# Shaping a minibinder against archaeal Spt5

A leucine at the end of a short helix offers a hydrophobic foothold on the archaeal transcription elongation factor Spt5. An 84-residue minibinder gathers helical side chains around it and pairs one of its own strands with a nearby target strand.

Target sequence: MADEAAQQAIPKSAIFAVKTTANQERSVANLIAMVTRKENLDIRSVLVPEELKGYVLVESPMAEIVEDCIKNIPHAKAVVRGASSITEVQHFLAPKPTVTGISEGDIVELTAGPFKGEKARVKRIDEAKEEITVELSEAMVPIPVTVRGDIVRVLSKEETGAKK

Starting binder: MSRILKLLIKILRKLGYDFNPDDPKDEEEIKRVVEALKKTYKGRGSGYIIFENNGNIYKIDIRYDKKTKESKVKLEKEEIEENQ

Co-folded model of the target and the binder:
């Protein structure tokens, strides 16, 4: 049979986040698939979760493979360090609730994605899109991230008293 | 089989669908996965998933339509060697 040396070297895959230009996520995903096929790269799937704006998730054994793939892809900016486990991706695939219960000014924890475990403050809520924009609290510079509301957990409510 | 596809099947099995979690999926079974996803995401969930299976590229586009309050699921298959 064909040599399966890639299986021997790297038997499992991980999920890597690729930062993209906003609203180019699907385009980048399609280009990743095209380059993967043309160059026979070990990239096994690509996921564009609507909950993460400006990111694409790529399944591969190694970050280096993903970095090679995106070198010449427009709107693909960088592979983010800190690969997500495959079990964290399950959160993006399961059915999701709405943004109910989240208010501007709340402190939340991101429960999935490349920023899992990070604390952030809610800056904007778009109920029509079921999205929130948060700023990561532990960064030296505020880093805005737009996510679906179902990948956050409220840690602290602003003093409006709605939680009771 | 991609681990993402295996994960989708695992989720569907927890919801009561009868898929074999370990076997490779032919095109007809992938279509049944898509129909199950349509029912699963009828009121929520969206995303875009690309995976390779048996030499073909499959693309599943799950969009929630807020006007109809239903999820639309589209399956595209790209044939090998058909690009210019």
């Amino acid at each position: 049979m064909a040599d399966e040396a890639a299986q021997q070297a790297i038997p499992k895959s991980a999920i890597f986040a690729v930062k993209t230009t906003a609203n180019q996520e699907r385009s980048v995903a399609n280009l990743i698939a095209m380059v993967t096929r043309k160059e026979n790269l070990d990239i096994r799937s690509v996921l564009v979760p609507e909950e993460l704006k400006g990111y694409v998730l790529v399944e591969s054994p190694m970050a280096e493979i993903v970095e090679d793939c995106i070198k010449n892809i427009p709107h693909a900016k960088a592979v983010v360090r800190g690969a997500s486990s495959i079990t964290e991706v399950q959160h993006f695939l399961a059915p999701k609730p709405t943004v109910t219960g989240i208010s501007e000014g709340d402190i939340v924890e991101l429960t999935a994605g490349p920023f899992k475990g990070e604390k952030a403050r809610v800056k904007r809520i778009d109920e029509a899109k079921e999205e929130i924009t948060v700023e990561l609290s532990e960064a030296m510079v505020p880093i805005p991230v737009t996510v679906r509301g179902d990948i956050v957990r409220v840690l602290s409510k602003e003093e409006t008293g709605a939680k009771k | 089989m991609s681990r993402i596809l295996k994960l989708l099947i695992k989720i569907l099995r927890k919801l009561g669908y009868d898929f074999n979690p370990d076997d490779p999926k032919d095109e007809e079974e992938i279509k049944r996965v898509v129909e199950a996803l349509k029912k699963t995401y009828k009121g929520r969930g969206s995303g875009y998933i690309i995976f390779e299976n048996n030499g073909n590229i499959y693309k599943i586009d799950i969009r929630y339509d807020k006007k109809t309050k239903e999820s639309k699921v589209k399956l595209e298959k790209e044939e090998i060697e058909e690009n210019q």

All structures and outcomes here are computed, and none has been confirmed by experiment. Each step makes substitutions in the reference, meaning the best binder so far, and is compared with it.

## Step 1: R44M, G47P and K59R

Together, R44M, G47P and K59R leave predicted binding about level, so the reference stands. Binder loop residue 44 loses its salt bridge to target E130, the proline in the first strand only grazes the target, and R59 preserves the hydrogen bond to target N30. The binder also shifts, obscuring individual effects.

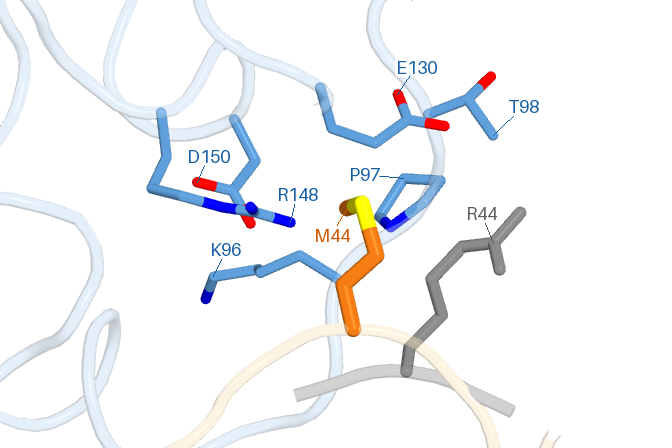
R44M near target K96, P97, T98 and E130, with the old side chain gray, the new one orange and target residues blue. These views use one predicted model apiece and draw its polar contacts as dashes; some don't hold up in repeat predictions, and the text doesn't count them.

## Step 2: E78F

E78F is expected to hurt and is discarded. The loop glutamate forms a salt bridge with target R37, whereas phenylalanine finds no lasting partner. The cost could come from the missing bridge or from introducing a bulky, nonpolar ring.

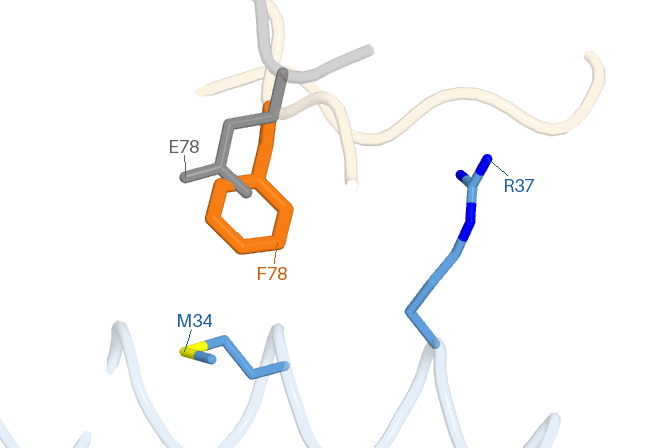
E78F beside target M34 and R37.

## Step 3: L8R

L8R is predicted to destabilize the complex severely and is dropped. Binder L8, in the first helix, rests against target L93, the foothold leucine. The variant cannot be placed reliably, plausibly because a charged side chain suits this hydrophobic contact poorly.

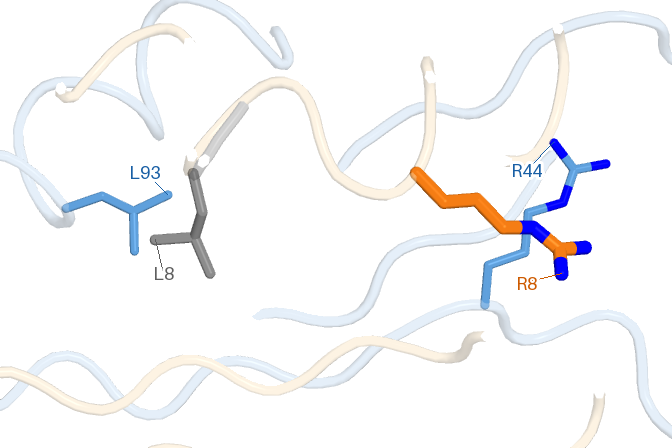
L8R laid onto the earlier pose, with target R44 and L93.

## Step 4: I50H, I62D and K66Y

Predicted affinity is lower with I50H, I62D and K66Y, and none is retained. Histidine keeps the first strand's backbone pairing with target V46 but loses contact with target A29. Neither D62 nor Y66 engages the target. A poorer nonpolar fit at 50 may contribute, as may the new charge in the second strand.

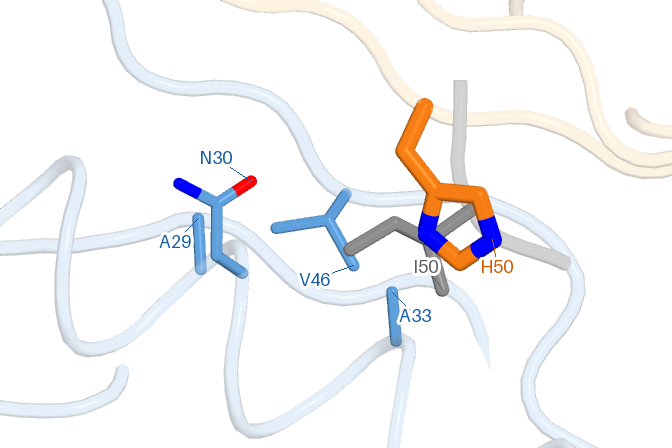
I50H among target A29, N30, A33 and V46.

## Step 5: E79T

E79T makes no appreciable difference to predicted binding, and the reference stays. Both side chains merely brush target R37, suggesting that this loop position contributes little.

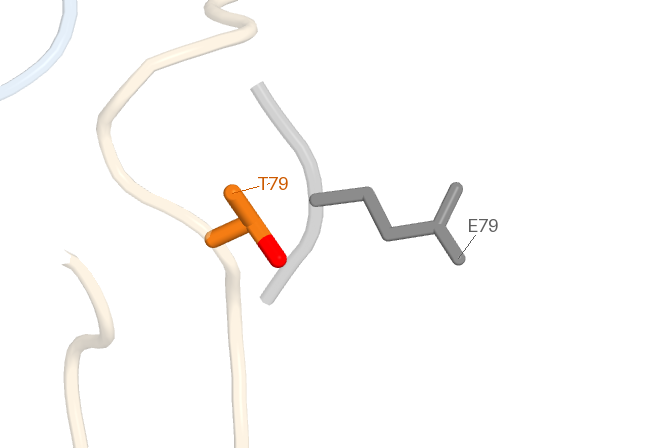
E79T, with no target residue close enough to draw.

## Step 6: L7H, I49N and I62V

Predicted binding is weaker after L7H, I49N and I62V, which are set aside. In the first helix, L7 lies against target V89, Q90 and L93, while histidine only skims Q90. N49 still meets target L47, and V62 makes no steady contact. Lost hydrophobic packing is a reasonable but unisolated explanation.

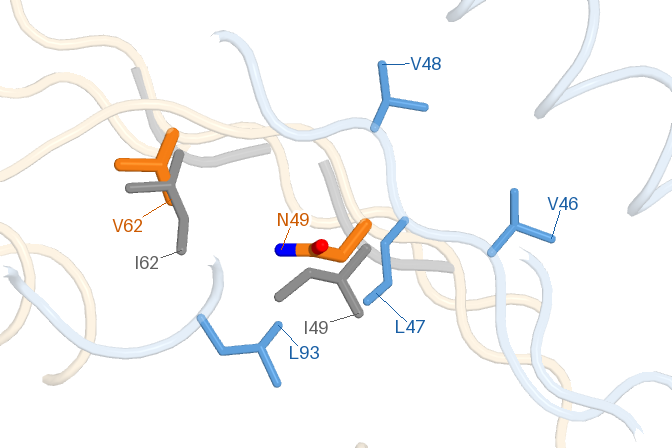
I49N and I62V, with target V46, L47, V48 and L93.

## Step 7: R3L

R3L is expected to help, and the variant becomes the reference. This first-helix position gives up a hydrogen bond to the backbone of target S13 but gains contact with target I15, keeping target I86 and its own backbone bond to target E59. Leucine probably suits the two isoleucines better than a charged arginine does.

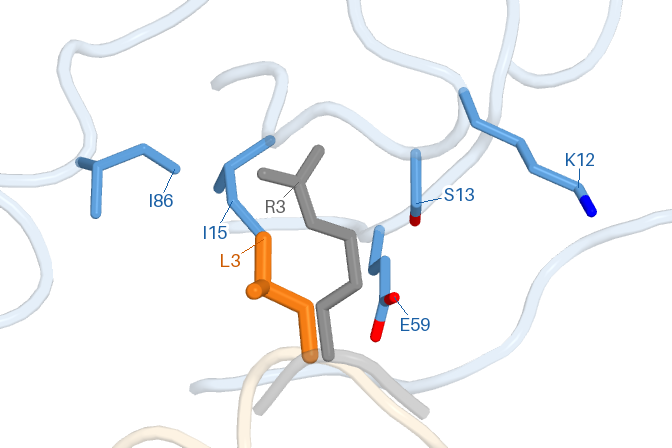
R3L among target K12, S13, I15, E59 and I86.

## Step 8: L3V, I11V and Y41F

With L3V, I11V and Y41F, predicted affinity is much lower, and the reference is unchanged. The shorter V3 no longer reaches target I15, and V11 loses target Q90, L93 and A94. In the second helix, F41 lacks the hydroxyl that bonds to the backbone of target L93. This step cannot apportion the loss.

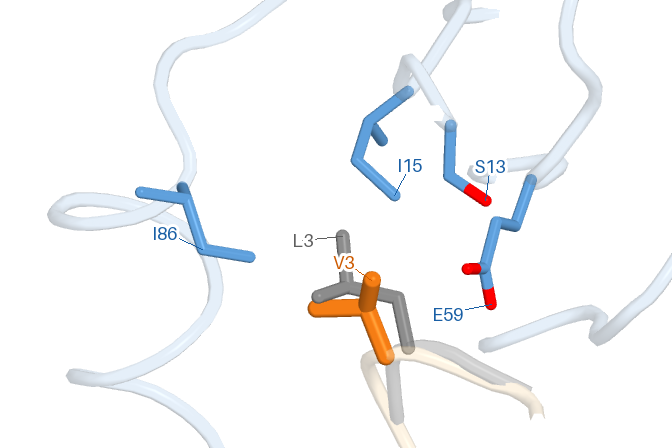
L3V with target S13, I15, E59 and I86.

## Step 9: I4E, G55E and I80E

I4E, G55E and I80E are expected to hurt greatly and are rejected. Binder I4 nestles among target I15, S45, L47 and L93; glutamate loses these contacts, and the binder moves. In the loops, position 55 stays off the target and E80 still touches target R37. Charge in the largely nonpolar site at 4 is the likeliest cause.

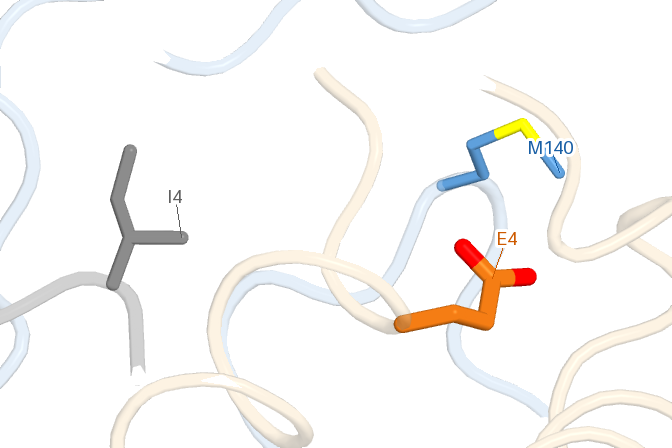
I4E near target M140, with the old binder laid onto the new pose.

## Step 10: I4W

I4W is predicted to destabilize the complex and is not kept. Tryptophan retains the isoleucine's partners and adds target L57, I86 and V89, but binder S2, L7 and I11 lose contacts. The large ring may wedge its helix away, so touching more residues need not mean fitting better.

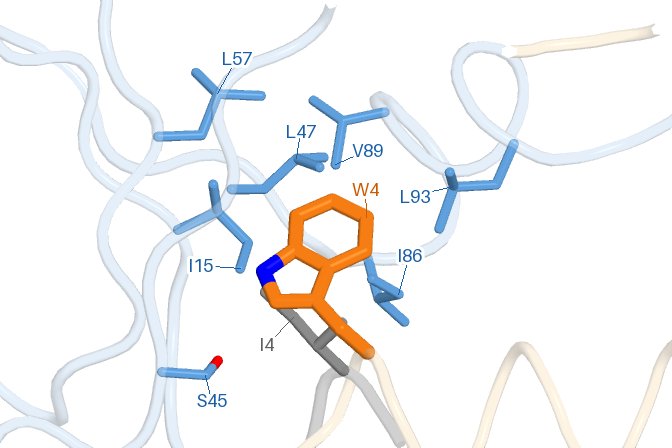
I4W among target I15, S45, L47, L57, I86, V89 and L93.

## Step 11: L8M, I50R and F51Q

Predicted binding is far weaker with L8M, I50R and F51Q, so all are abandoned. The original residues meet target L93, the A29 and A33 pair, and S45, respectively. The variant has no dependable modelled placement. Making two nonpolar strand residues polar could be responsible, though methionine may share the blame.

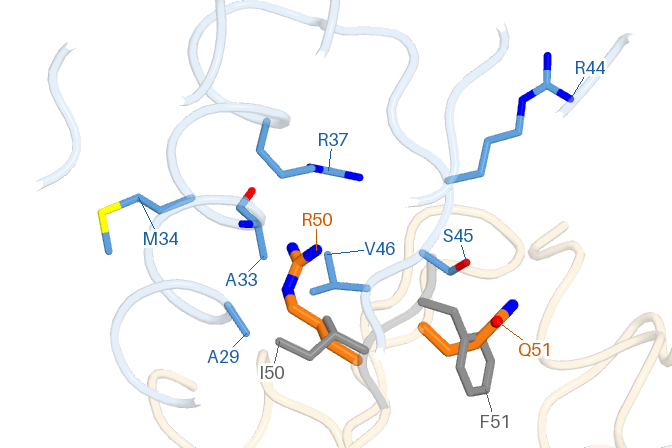
I50R and F51Q laid onto the earlier pose, near target A29, A33, R37, S45 and V46.

## Step 12: Y48R

Y48R lowers predicted affinity and is discarded. The strand tyrosine contacts target R26, A29, N30 and V48 and hydrogen-bonds to N30. With arginine, the binder slides, and this residue's backbone pairs with target V46 instead of V48. The ring apparently helps hold the strands in register.

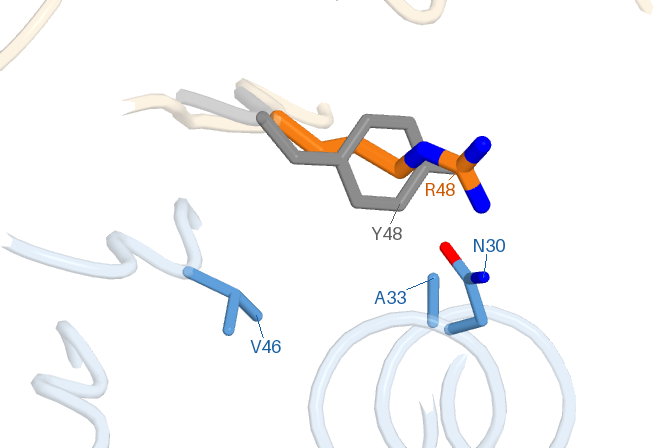
Y48R with target N30, A33 and V46, the old binder laid onto the new pose.

## Step 13: D26T, R44G and G47M

D26T, R44G and G47M are predicted to stabilize the complex, and all enter the reference. Methionine reaches target L47 and L93 from a strand position where glycine offered almost nothing. G44 removes a positive charge that, in the preceding reference, sits near target R148. Loop residue 26 stays clear of the target. Added packing and relieved repulsion are both plausible, but neither is tested alone.

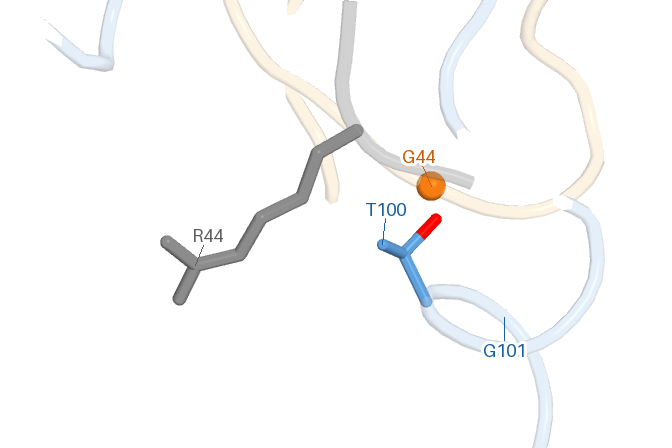
R44G near target T100 and G101, with the old binder laid onto the new pose.

## Step 14: Y41L

Y41L is expected to hurt badly and is rejected. Tyrosine hydrogen-bonds to the backbone of target L93 and leans on target P95. Leucine does neither and only brushes that region, so the ring, the hydroxyl or both could matter.

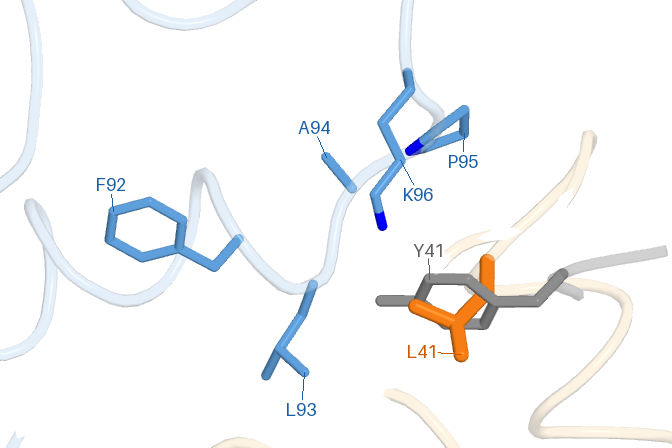
Y41L beside target F92, L93, A94, P95 and K96.

## Step 15: Y41F

Y41F alone also makes predicted binding much weaker and is dropped. The ring remains, yet both the hydrogen bond and the contact with target P95 disappear. The hydroxyl therefore seems to anchor this side chain, and its removal could account for much of the loss in step 8.

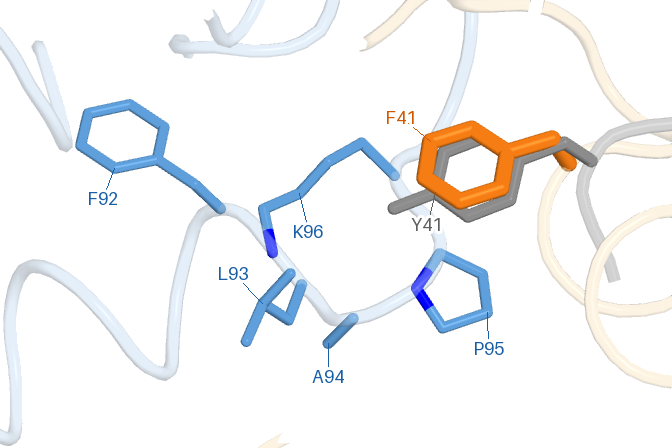
Y41F beside target F92, L93, A94, P95 and K96.

## Step 16: E78N

Predicted affinity is essentially unchanged by E78N, and the reference stands. The salt bridge to target R37 vanishes without evident cost. Although the reference has changed since step 2, this suggests that the penalty there came from phenylalanine itself.

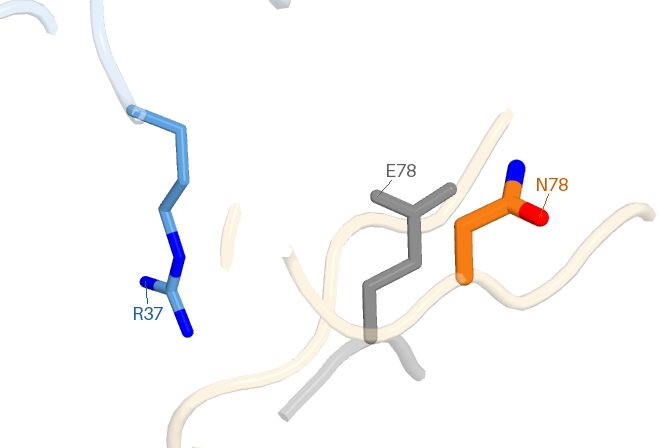
E78N near target R37.

## Step 17: K10T

K10T weakens predicted binding and is not retained. The lysine only grazes target Q90, so losing that touch hardly explains the result. Threonine is less suited to helices and may disturb the first one, whose L3 and I4 lose contact with target I15 and L93, respectively.

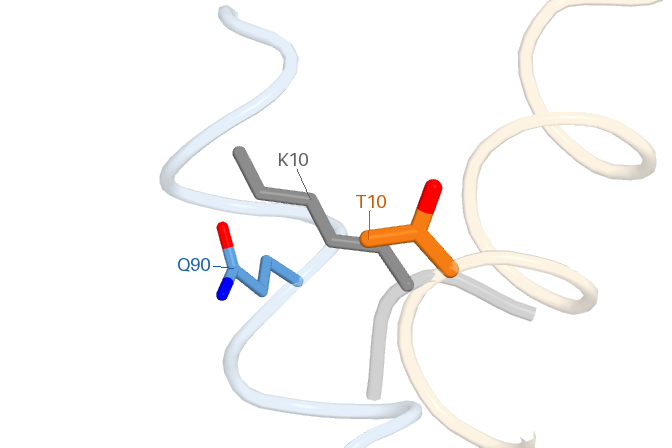
K10T near target Q90.

## Step 18: G45P

G45P is expected to help and is carried forward. The loop glycine scarcely meets target E50, whereas proline settles against target P95 and K96, and binder G44 gains backbone hydrogen bonding with K96. Proline may both supply packing surface and restrain the loop in a useful shape.

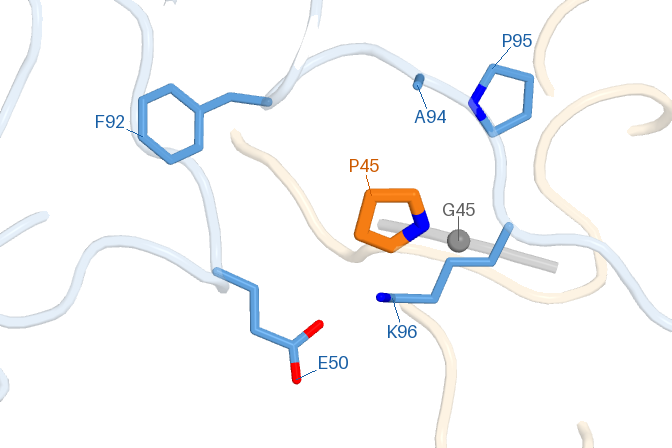
G45P with target E50, F92, A94, P95 and K96.

## The resulting binder

The best design carries R3L, D26T, R44G, G45P and G47M. Its predicted binding is much stronger than that of the starting binder, and its interface is modelled with confidence.

Final sequence: MSLILKLLIKILRKLGYDFNPDDPKTEEEIKRVVEALKKTYKGGPSMYIIFENNGNIYKIDIRYDKKTKESKVKLEKEEIEENQ

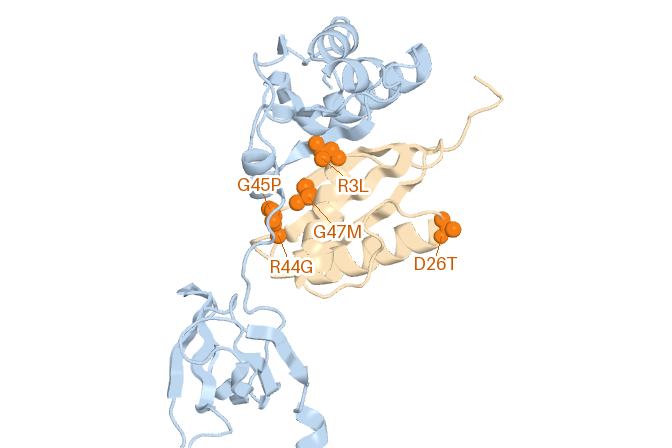
The final complex, with the target pale blue, the binder pale orange and side chains that differ from the start as orange spheres.

## What this target wants

The predictions favor medium-sized hydrophobic side chains on the patch formed by target I15, L47, I86, V89 and L93. Binder L3, I4, L7, L8 and I11 cover it, joined by M47, whose own contribution is not isolated. Variants with charge at 4 or 8, or extra bulk at 4, fare worse.

They also favor two binder tyrosines: Y41, whose hydroxyl bonds to the backbone of target L93, and Y48, which meets target N30 and appears to set the strand pairing. Nonpolar I50 seems to suit target A29 and A33, and proline at 45 suits target P95 and K96. The salt bridge to target R37 looks dispensable, but phenylalanine at binder position 78 and threonine at 10 are best avoided.